The target is a HEAT repeat domain-containing protein from Sphingomonadales: MAAFVVIRKKGGRSAIDPVAVISAFSQNEAMSEAEILEKLQRLQVTDSHSERNSLALQLSDTKDPRLFRPLIELIQRPELVNNRGTLVYCLENYDCSPIVDLLVELAETGNFEVSAGAETILDEQRLR

The starting binder was a nanobody (VHH): EVQLVESGGGLVQAGGSLRLSCVASGIDVSKNMMAWYRQPPGNERDWVATIFDKLINYADSVKGRFTVSRDNAKNTLYLQMNSLEPEDTATYYCWDWNHAIWGQGTLVTVSS

Predicted complex (target, then binder):
């Protein structure tokens, strides 16, 4: 379990160079490219809320930009409406400027955890 | 192979307009989360606009002047830029969130 200390991201819009990859230390301290791709695939298909949340947290810790779209898509799935608080939390590691409208909607209509998470992102990233 | 190719940049006077194109291959522009970013000389890349399904958003600095759109038949993303200002000078990049890939960029220079 990761207790994320929310550190304000500087320049969260920076480009990621996918060619810059993996040191010999990646096994325990950074996820490899192959692991990231595997977990992204599992994240999108798992029926387990606990597995989904665990995968989302692990992937969010890498800040890999390929998590952004799956998070947004999962948050909008009707069957996950009461099981998406962790997914919203994971968005804090990303520049959410592109999805301000979604965050406002979540803040207004989500359950307590979702609303609080969306409000935090809107405030911390100064999107309103 | 996924590839994004921008075009349409050039030199334009302040107040003018340009339309940038991003032709995509190996992906379906209509299904991906796509964006335009720009990198002013000597600065970081800044987000400009995003289109994903019904989500269309713009940076405050370009709202009302820039419009993102796509032509699904041509698998092409567009950025219509109106009322250009010298501070819009930058290399403009197309970005695909789904694959984390950039185009090569197209330079826009706005002279005063």
């Amino acid at each position: 379990m990761a207790a994320f200390v929310v550190i304000r991201k500087k320049g969260g819009r920076s480009a990621i160079d996918p060619v810059a990859v993996i040191s010999a230390f990646s096994q325990n301290e950074a996820m490899s490219e192959a692991e990231i791709l595997e977990k992204l695939q599992r994240l999108q298909v798992t029926d387990s809320h606990s597995e989904r949340n665990s995968l989302a947290l692990q992937l969010s810790d890498t800040k890999d930009p390929r998590l952004f779209r799956p998070l947004i898509e999962l948050i909008q799935r009707p069957e996950l409406v009461n099981n998406r608080g962790t997914l919203v939390y994971c968005l804090e590691n990303y520049d959410c400027s592109p999805i301000v409208d979604l965050l406002v909607e979540l803040a207004e209509t989500g359950n307590f955890e979702v609303s609080a998470g969306a409000e935090t992102i809107l405030d911390e990233q100064r999107l309103r | 192979e996924v590839q994004l190719v921008e075009s349409g940049g050039g030199l334009v006077q302040a107040g003018g307009s340009l339309r940038l194109s991003c032709v995509a291959s190996g992906i379906d522009v209509s299904k991906n989360m796509m964006a335009w970013y720009r990198q002013p000389p000597g600065n970081e890349r800044d987000w400009v606009a995003t289109i994903f399904d019904k989500l269309i958003n713009y940076a405050d600095s370009v709202k009302g002047r820039f419009t993102v759109s796509r032509d699904n038949a041509k698998n092409t993303l567009y950025l219509q830029m109106n009322s250009l200002e010298p501070e819009d000078t930058a290399t403009y990049y197309c970005w695909d969130w789904n694959h984390a890939i950039w185009g090569q960029g197209t330079l826009v220079t706005v002279s005063s």

The site combined the target's helical residues P65, R66, F68, R69 and I72 with a loop carrying S97 and P98. Binder M33 (CDR1), F52 (CDR2) and the CDR3 residues W95, W97, N98 and A100 faced the helical part, while framework W47 and CDR2 residues T50 and N57 met the loop. Numbering is sequential along each chain and follows no antibody scheme.

Every structure and binding outcome here was predicted by computer, and none was measured. Each round edited the best design so far, called the template.

Round 1 made N57->L + N98->I. Binder N57 had rested on target P98 and hydrogen-bonded to its backbone, and N98 had touched target R69. The result was a large predicted loss, with no reliable placement of the binder. Leucine's side chain cannot form that hydrogen bond, which may have contributed.

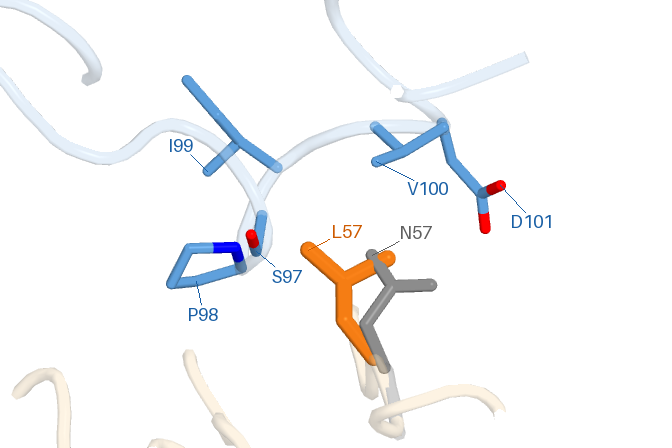
N57->L is laid onto the template's pose near target S97 to D101, with the old side chain gray, the new one orange and the target's residues blue. These views use one predicted model apiece and draw its polar contacts as dashes; the text follows the consensus of the predictions, so the two can differ.

Round 2 tried T50->Q + F52->I, where threonine had touched target P98 and phenylalanine target R69 and I72. The variant ranked far lower, and its pose was uncertain. Isoleucine lacks the flat face that can lie along an arginine, and glutamine may have been too polar against proline.

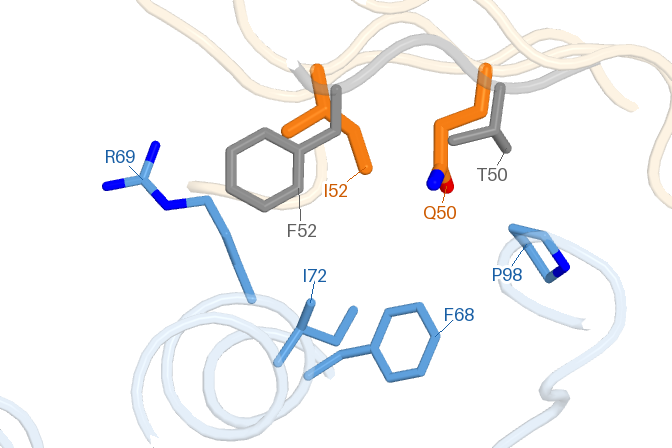
T50->Q + F52->I is shown with target F68, R69, I72 and P98.

Round 3 combined T50->Y + A100->E, replacing the binder's contacts with target P98 and R66, respectively. Computed binding went down sharply, leaving no trustworthy complex. Glutamate might have paired with arginine, but both edits added bulk where there may have been little room.

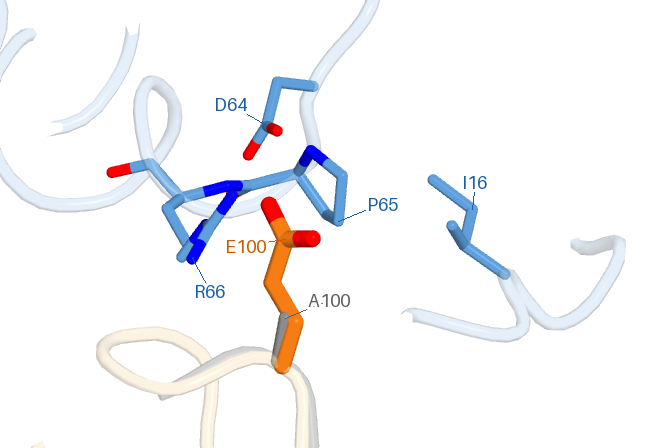
A100->E is laid onto the template's pose beside target D64, P65 and R66.

In round 4, W95->V + N98->E changed residues that had lain against target P65 and R69. This pair came out far behind in the prediction and could not be placed reliably. Aromatic rings stack well on proline, and valine probably could not cover the same surface.

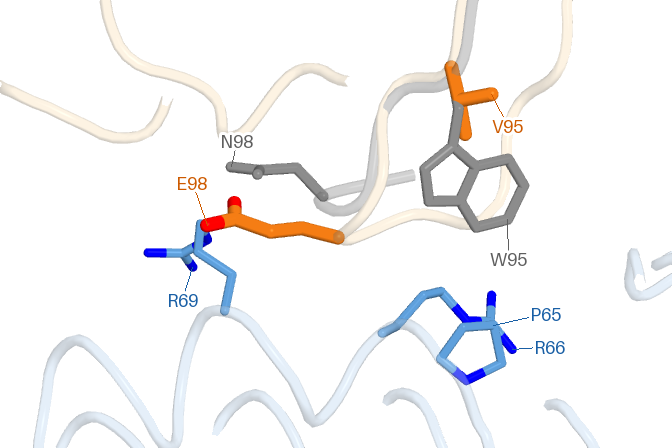
W95->V + N98->E is overlaid on the template's pose near target P65, R66 and R69.

Round 5 made H99->Q + A100->Q. Histidine had only grazed target R66, whereas alanine had sat against it. A large predicted loss followed, with no dependable pose. Crowding at binder position 100 was a plausible cause, though the edits were not separated.

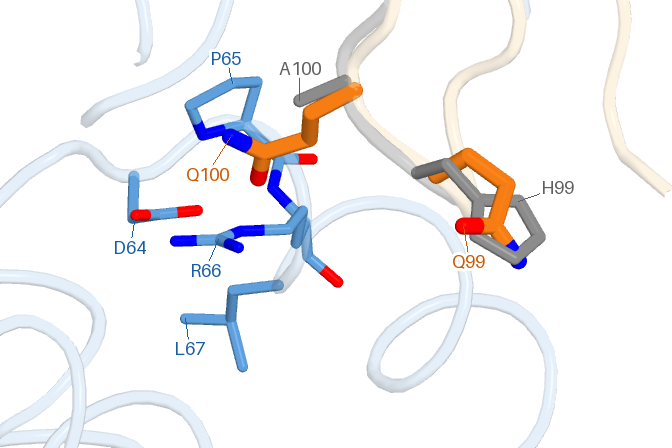
H99->Q + A100->Q appears on the template's pose with target D64 to L67.

Round 6 introduced M33->D + T50->L. Methionine had spanned target F68, R69 and I72, and threonine had met target P98. Computed binding was about unchanged, and the template was kept.

In a shifted pose, binder D33 formed a salt bridge with target R69, L50 lay on target P98, and F52 reached target F68. Binder N57, N98 and A100 lost their packing, so the new interactions may simply have offset those given up.

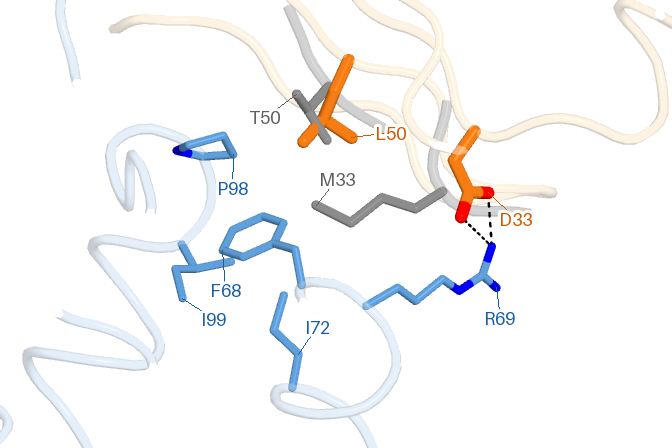
M33->D + T50->L is shown among target F68, R69, I72 and P98.

Round 7 tested W97->D + N98->Y. Tryptophan had covered target P65 and F68, and asparagine had touched target R69. The variant ranked far lower and had no credible pose. A small, charged aspartate was probably a poor partner for that nonpolar patch.

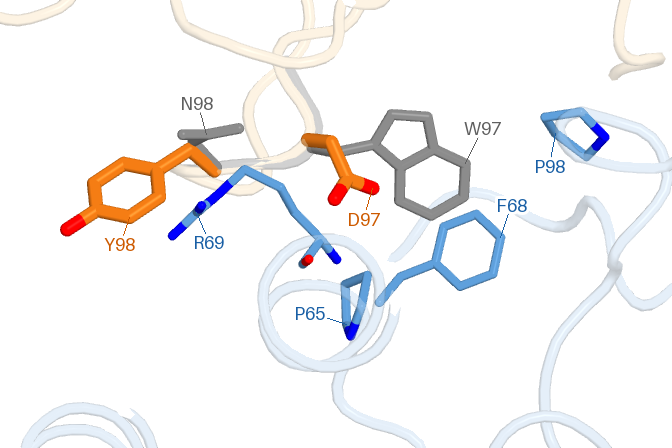
W97->D + N98->Y is laid onto the template's pose near target P65, F68 and R69.

Round 8 used W97->L + A100->L, replacing the ring on target P65 and F68 and the methyl group on target R66. This was expected to be a much weaker binder, and its placement was unresolved. Hydrophobicity alone seemed insufficient: leucine may have been too small at one position, too large at the other, or both.

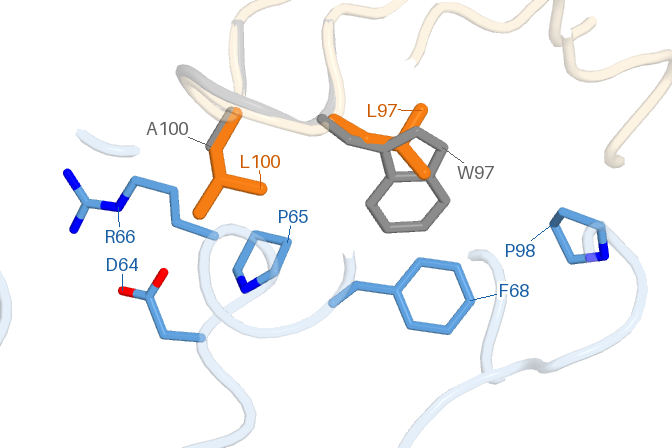
W97->L + A100->L is overlaid on the template's pose beside target P65, R66 and F68.

Round 9 paired F52->W + W95->L. Phenylalanine had leaned on target R69 and I72, and tryptophan on target P65. Computed binding fell steeply, and no new contacts could be trusted. Either crowding at binder position 52 or loss of the ring at 95 could have been responsible.

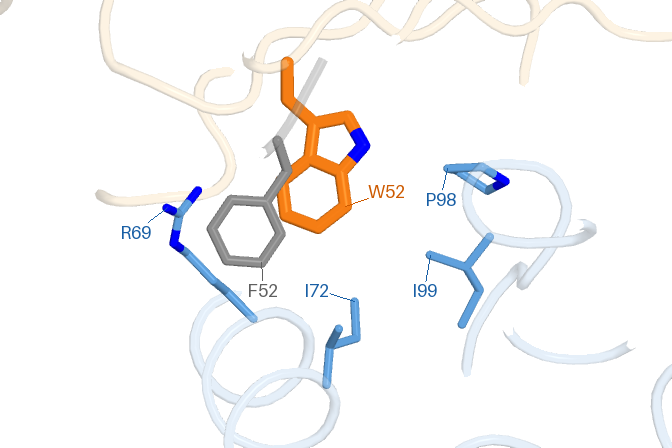
F52->W is shown with target R69, I72, P98 and I99.

Round 10 made N57->W + A100->Q, at the binder's hydrogen bond to target P98 and its contact with target R66. The design came out far behind in the prediction, without a settled pose. Both positions again seemed intolerant of larger side chains.

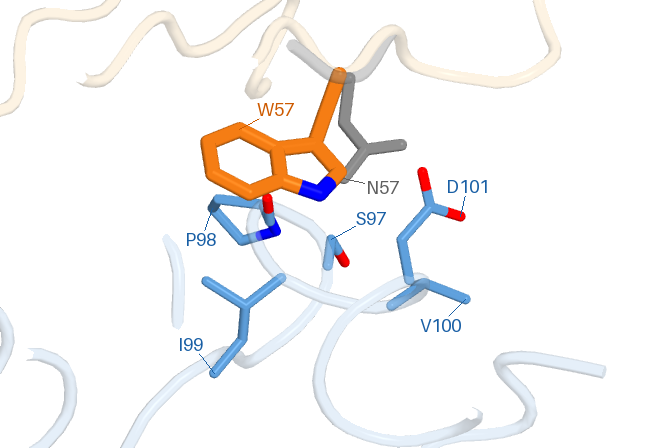
N57->W appears on the template's pose beside target S97 to D101.

Round 11 tried F52->Y + H99->N. Phenylalanine had contacted target R69 and I72, while histidine had brushed target R66. The pair gave a predicted gain and became the template.

Binder Y52 stayed against target R69 but no longer packed against I72. Binder N99 only skimmed target R66, and N98 loosened from target R69. Tyrosine's hydroxyl may have suited the polar surroundings of the arginine, but the contacts did not explain the gain, and neither edit could be credited alone.

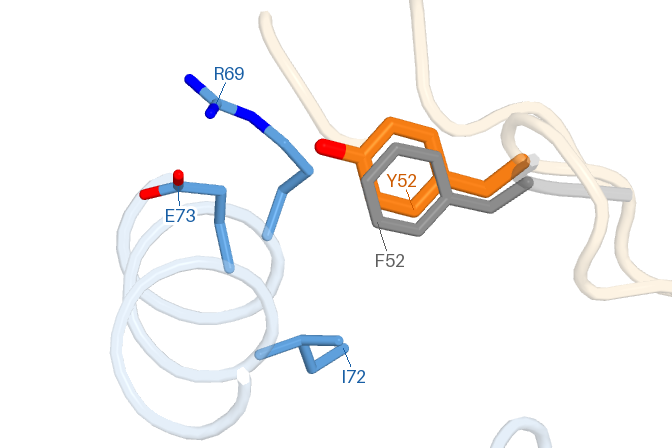
F52->Y is shown with target R69, I72 and E73.

Round 12 applied N57->Y + A100->D. In the new template, asparagine only lightly touched target S97 to D101, and alanine lay against target P65 and R66. The variant ranked far lower, with no reliable pose. Bulk beside the loop, or charge in place of a snug methyl group, may have been the obstacle.

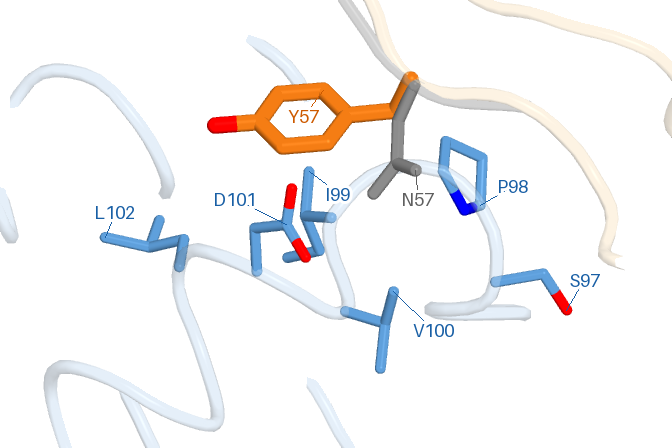
N57->Y is laid onto the template's pose near target S97 to L102.

In round 13, M33->F + W95->I replaced the methionine on target F68, R69 and I72 and the tryptophan on target P65. The predicted loss was large and the complex uncertain. Like valine and leucine, isoleucine may have been a poor substitute for tryptophan, although the rigid phenylalanine could also have interfered.

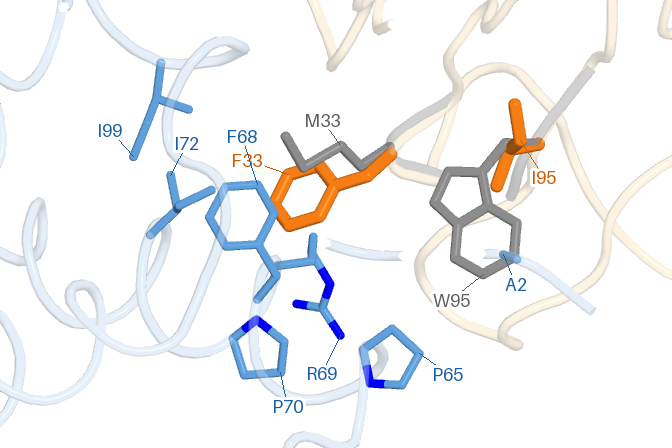
M33->F + W95->I is overlaid on the template's pose with target P65, F68, R69 and I72.

Round 14 made N98->I + N99->F. Both asparagines had grazed target R66, and the first also R69. Computed binding dropped greatly, and the binder could not be placed with confidence. Such light contacts did not account for this, though the hydrophobic replacements may have altered the shape of CDR3.

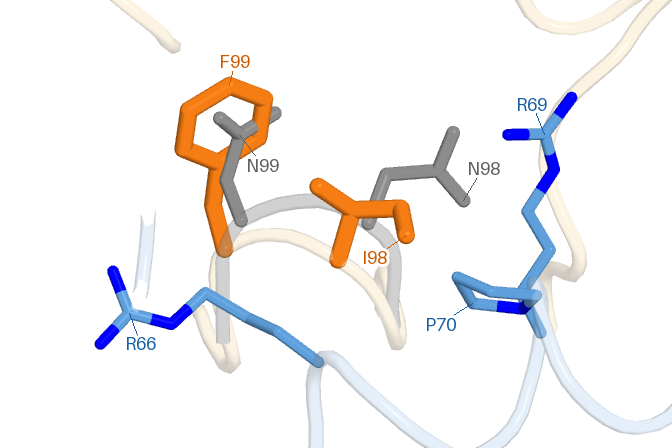
N98->I + N99->F is shown near target R66, R69 and P70.

Round 15 tested Y52->F + N57->D. Tyrosine had rested on target R69, and asparagine had skimmed the target loop. The variant came out far behind in the prediction.

The pose shifted, with binder F52 on target R69 and I72. Binder D57 hydrogen-bonded to the backbone of target V100 and D101 but lay against the like-charged D101, suggesting repulsion. Binder W95 left target P65 for P18, A100 lost target R66, and W102 packed against and hydrogen-bonded to target D17.

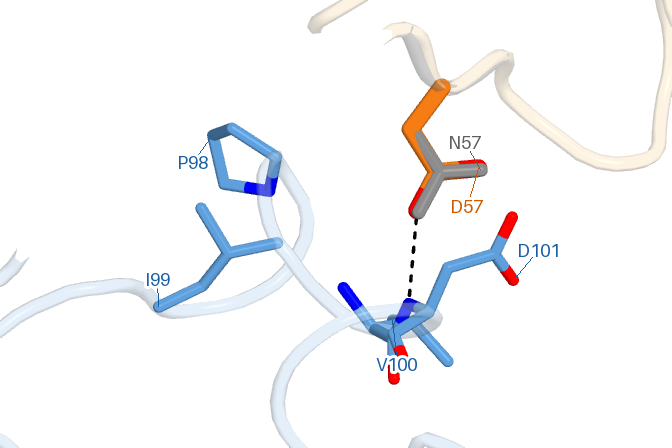
N57->D is shown near target P98 to D101, with the old binder laid onto the new pose.

Round 16 combined N57->S + N99->H, where the asparagines had lightly touched the target loop and target R66, respectively. The variant ranked higher and was kept. Binder S57 sat against target P98 and hydrogen-bonded to its backbone, while H99 still only brushed target R66. A short, neutral hydrogen-bond donor probably suited the loop, although the restored histidine may also have mattered.

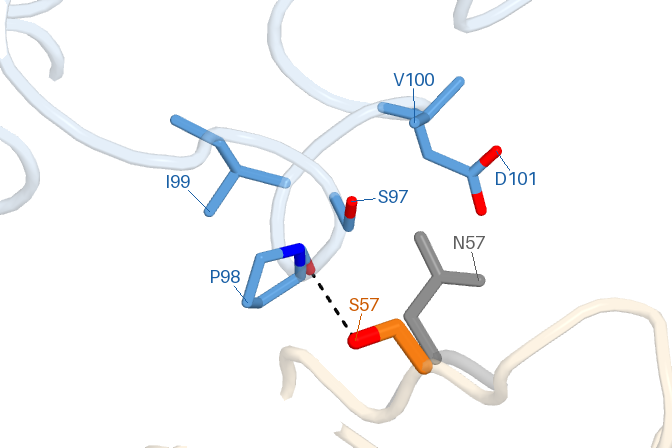
N57->S is shown beside target S97 to D101.

The best design came from round 16 and was expected to be a much stronger binder than the start. With histidine back at binder position 99, its net edits were F52->Y + N57->S: EVQLVESGGGLVQAGGSLRLSCVASGIDVSKNMMAWYRQPPGNERDWVATIYDKLISYADSVKGRFTVSRDNAKNTLYLQMNSLEPEDTATYYCWDWNHAIWGQGTLVTVSS

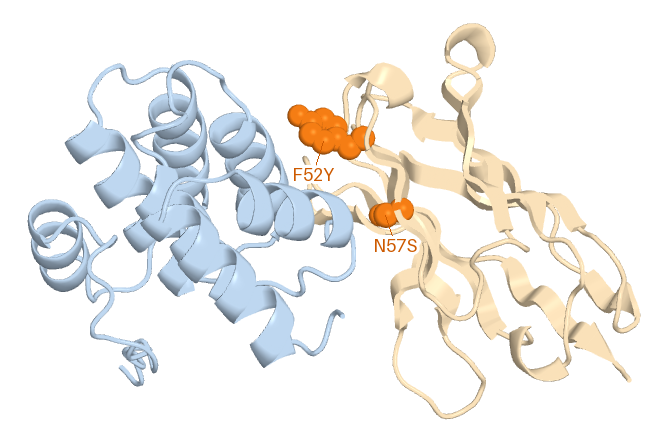
The whole final complex is shown with the target pale blue, the binder pale orange and the side chains from F52->Y + N57->S as orange spheres.

Because edits always came in pairs, the preferences at single positions remain inferences. On the helical part of the site, the predictions favored broad aromatic coverage: binder W95 on target P65, W97 on target P65 and F68, and Y52 on target R69. They also favored keeping the small A100 against target R66. The flexible M33 spanned target F68, R69 and I72, although aspartate was tolerated there alongside T50->L.

At the loop, the favored design kept binder W47 and T50 around target P98 and offered its backbone a small, uncharged donor, S57. The predictions argued against replacing either CDR3 tryptophan with a smaller residue, enlarging binder position 100, or putting bulk or negative charge at 57. Binder N98 also seemed best left alone, since every variant that replaced it ranked far lower.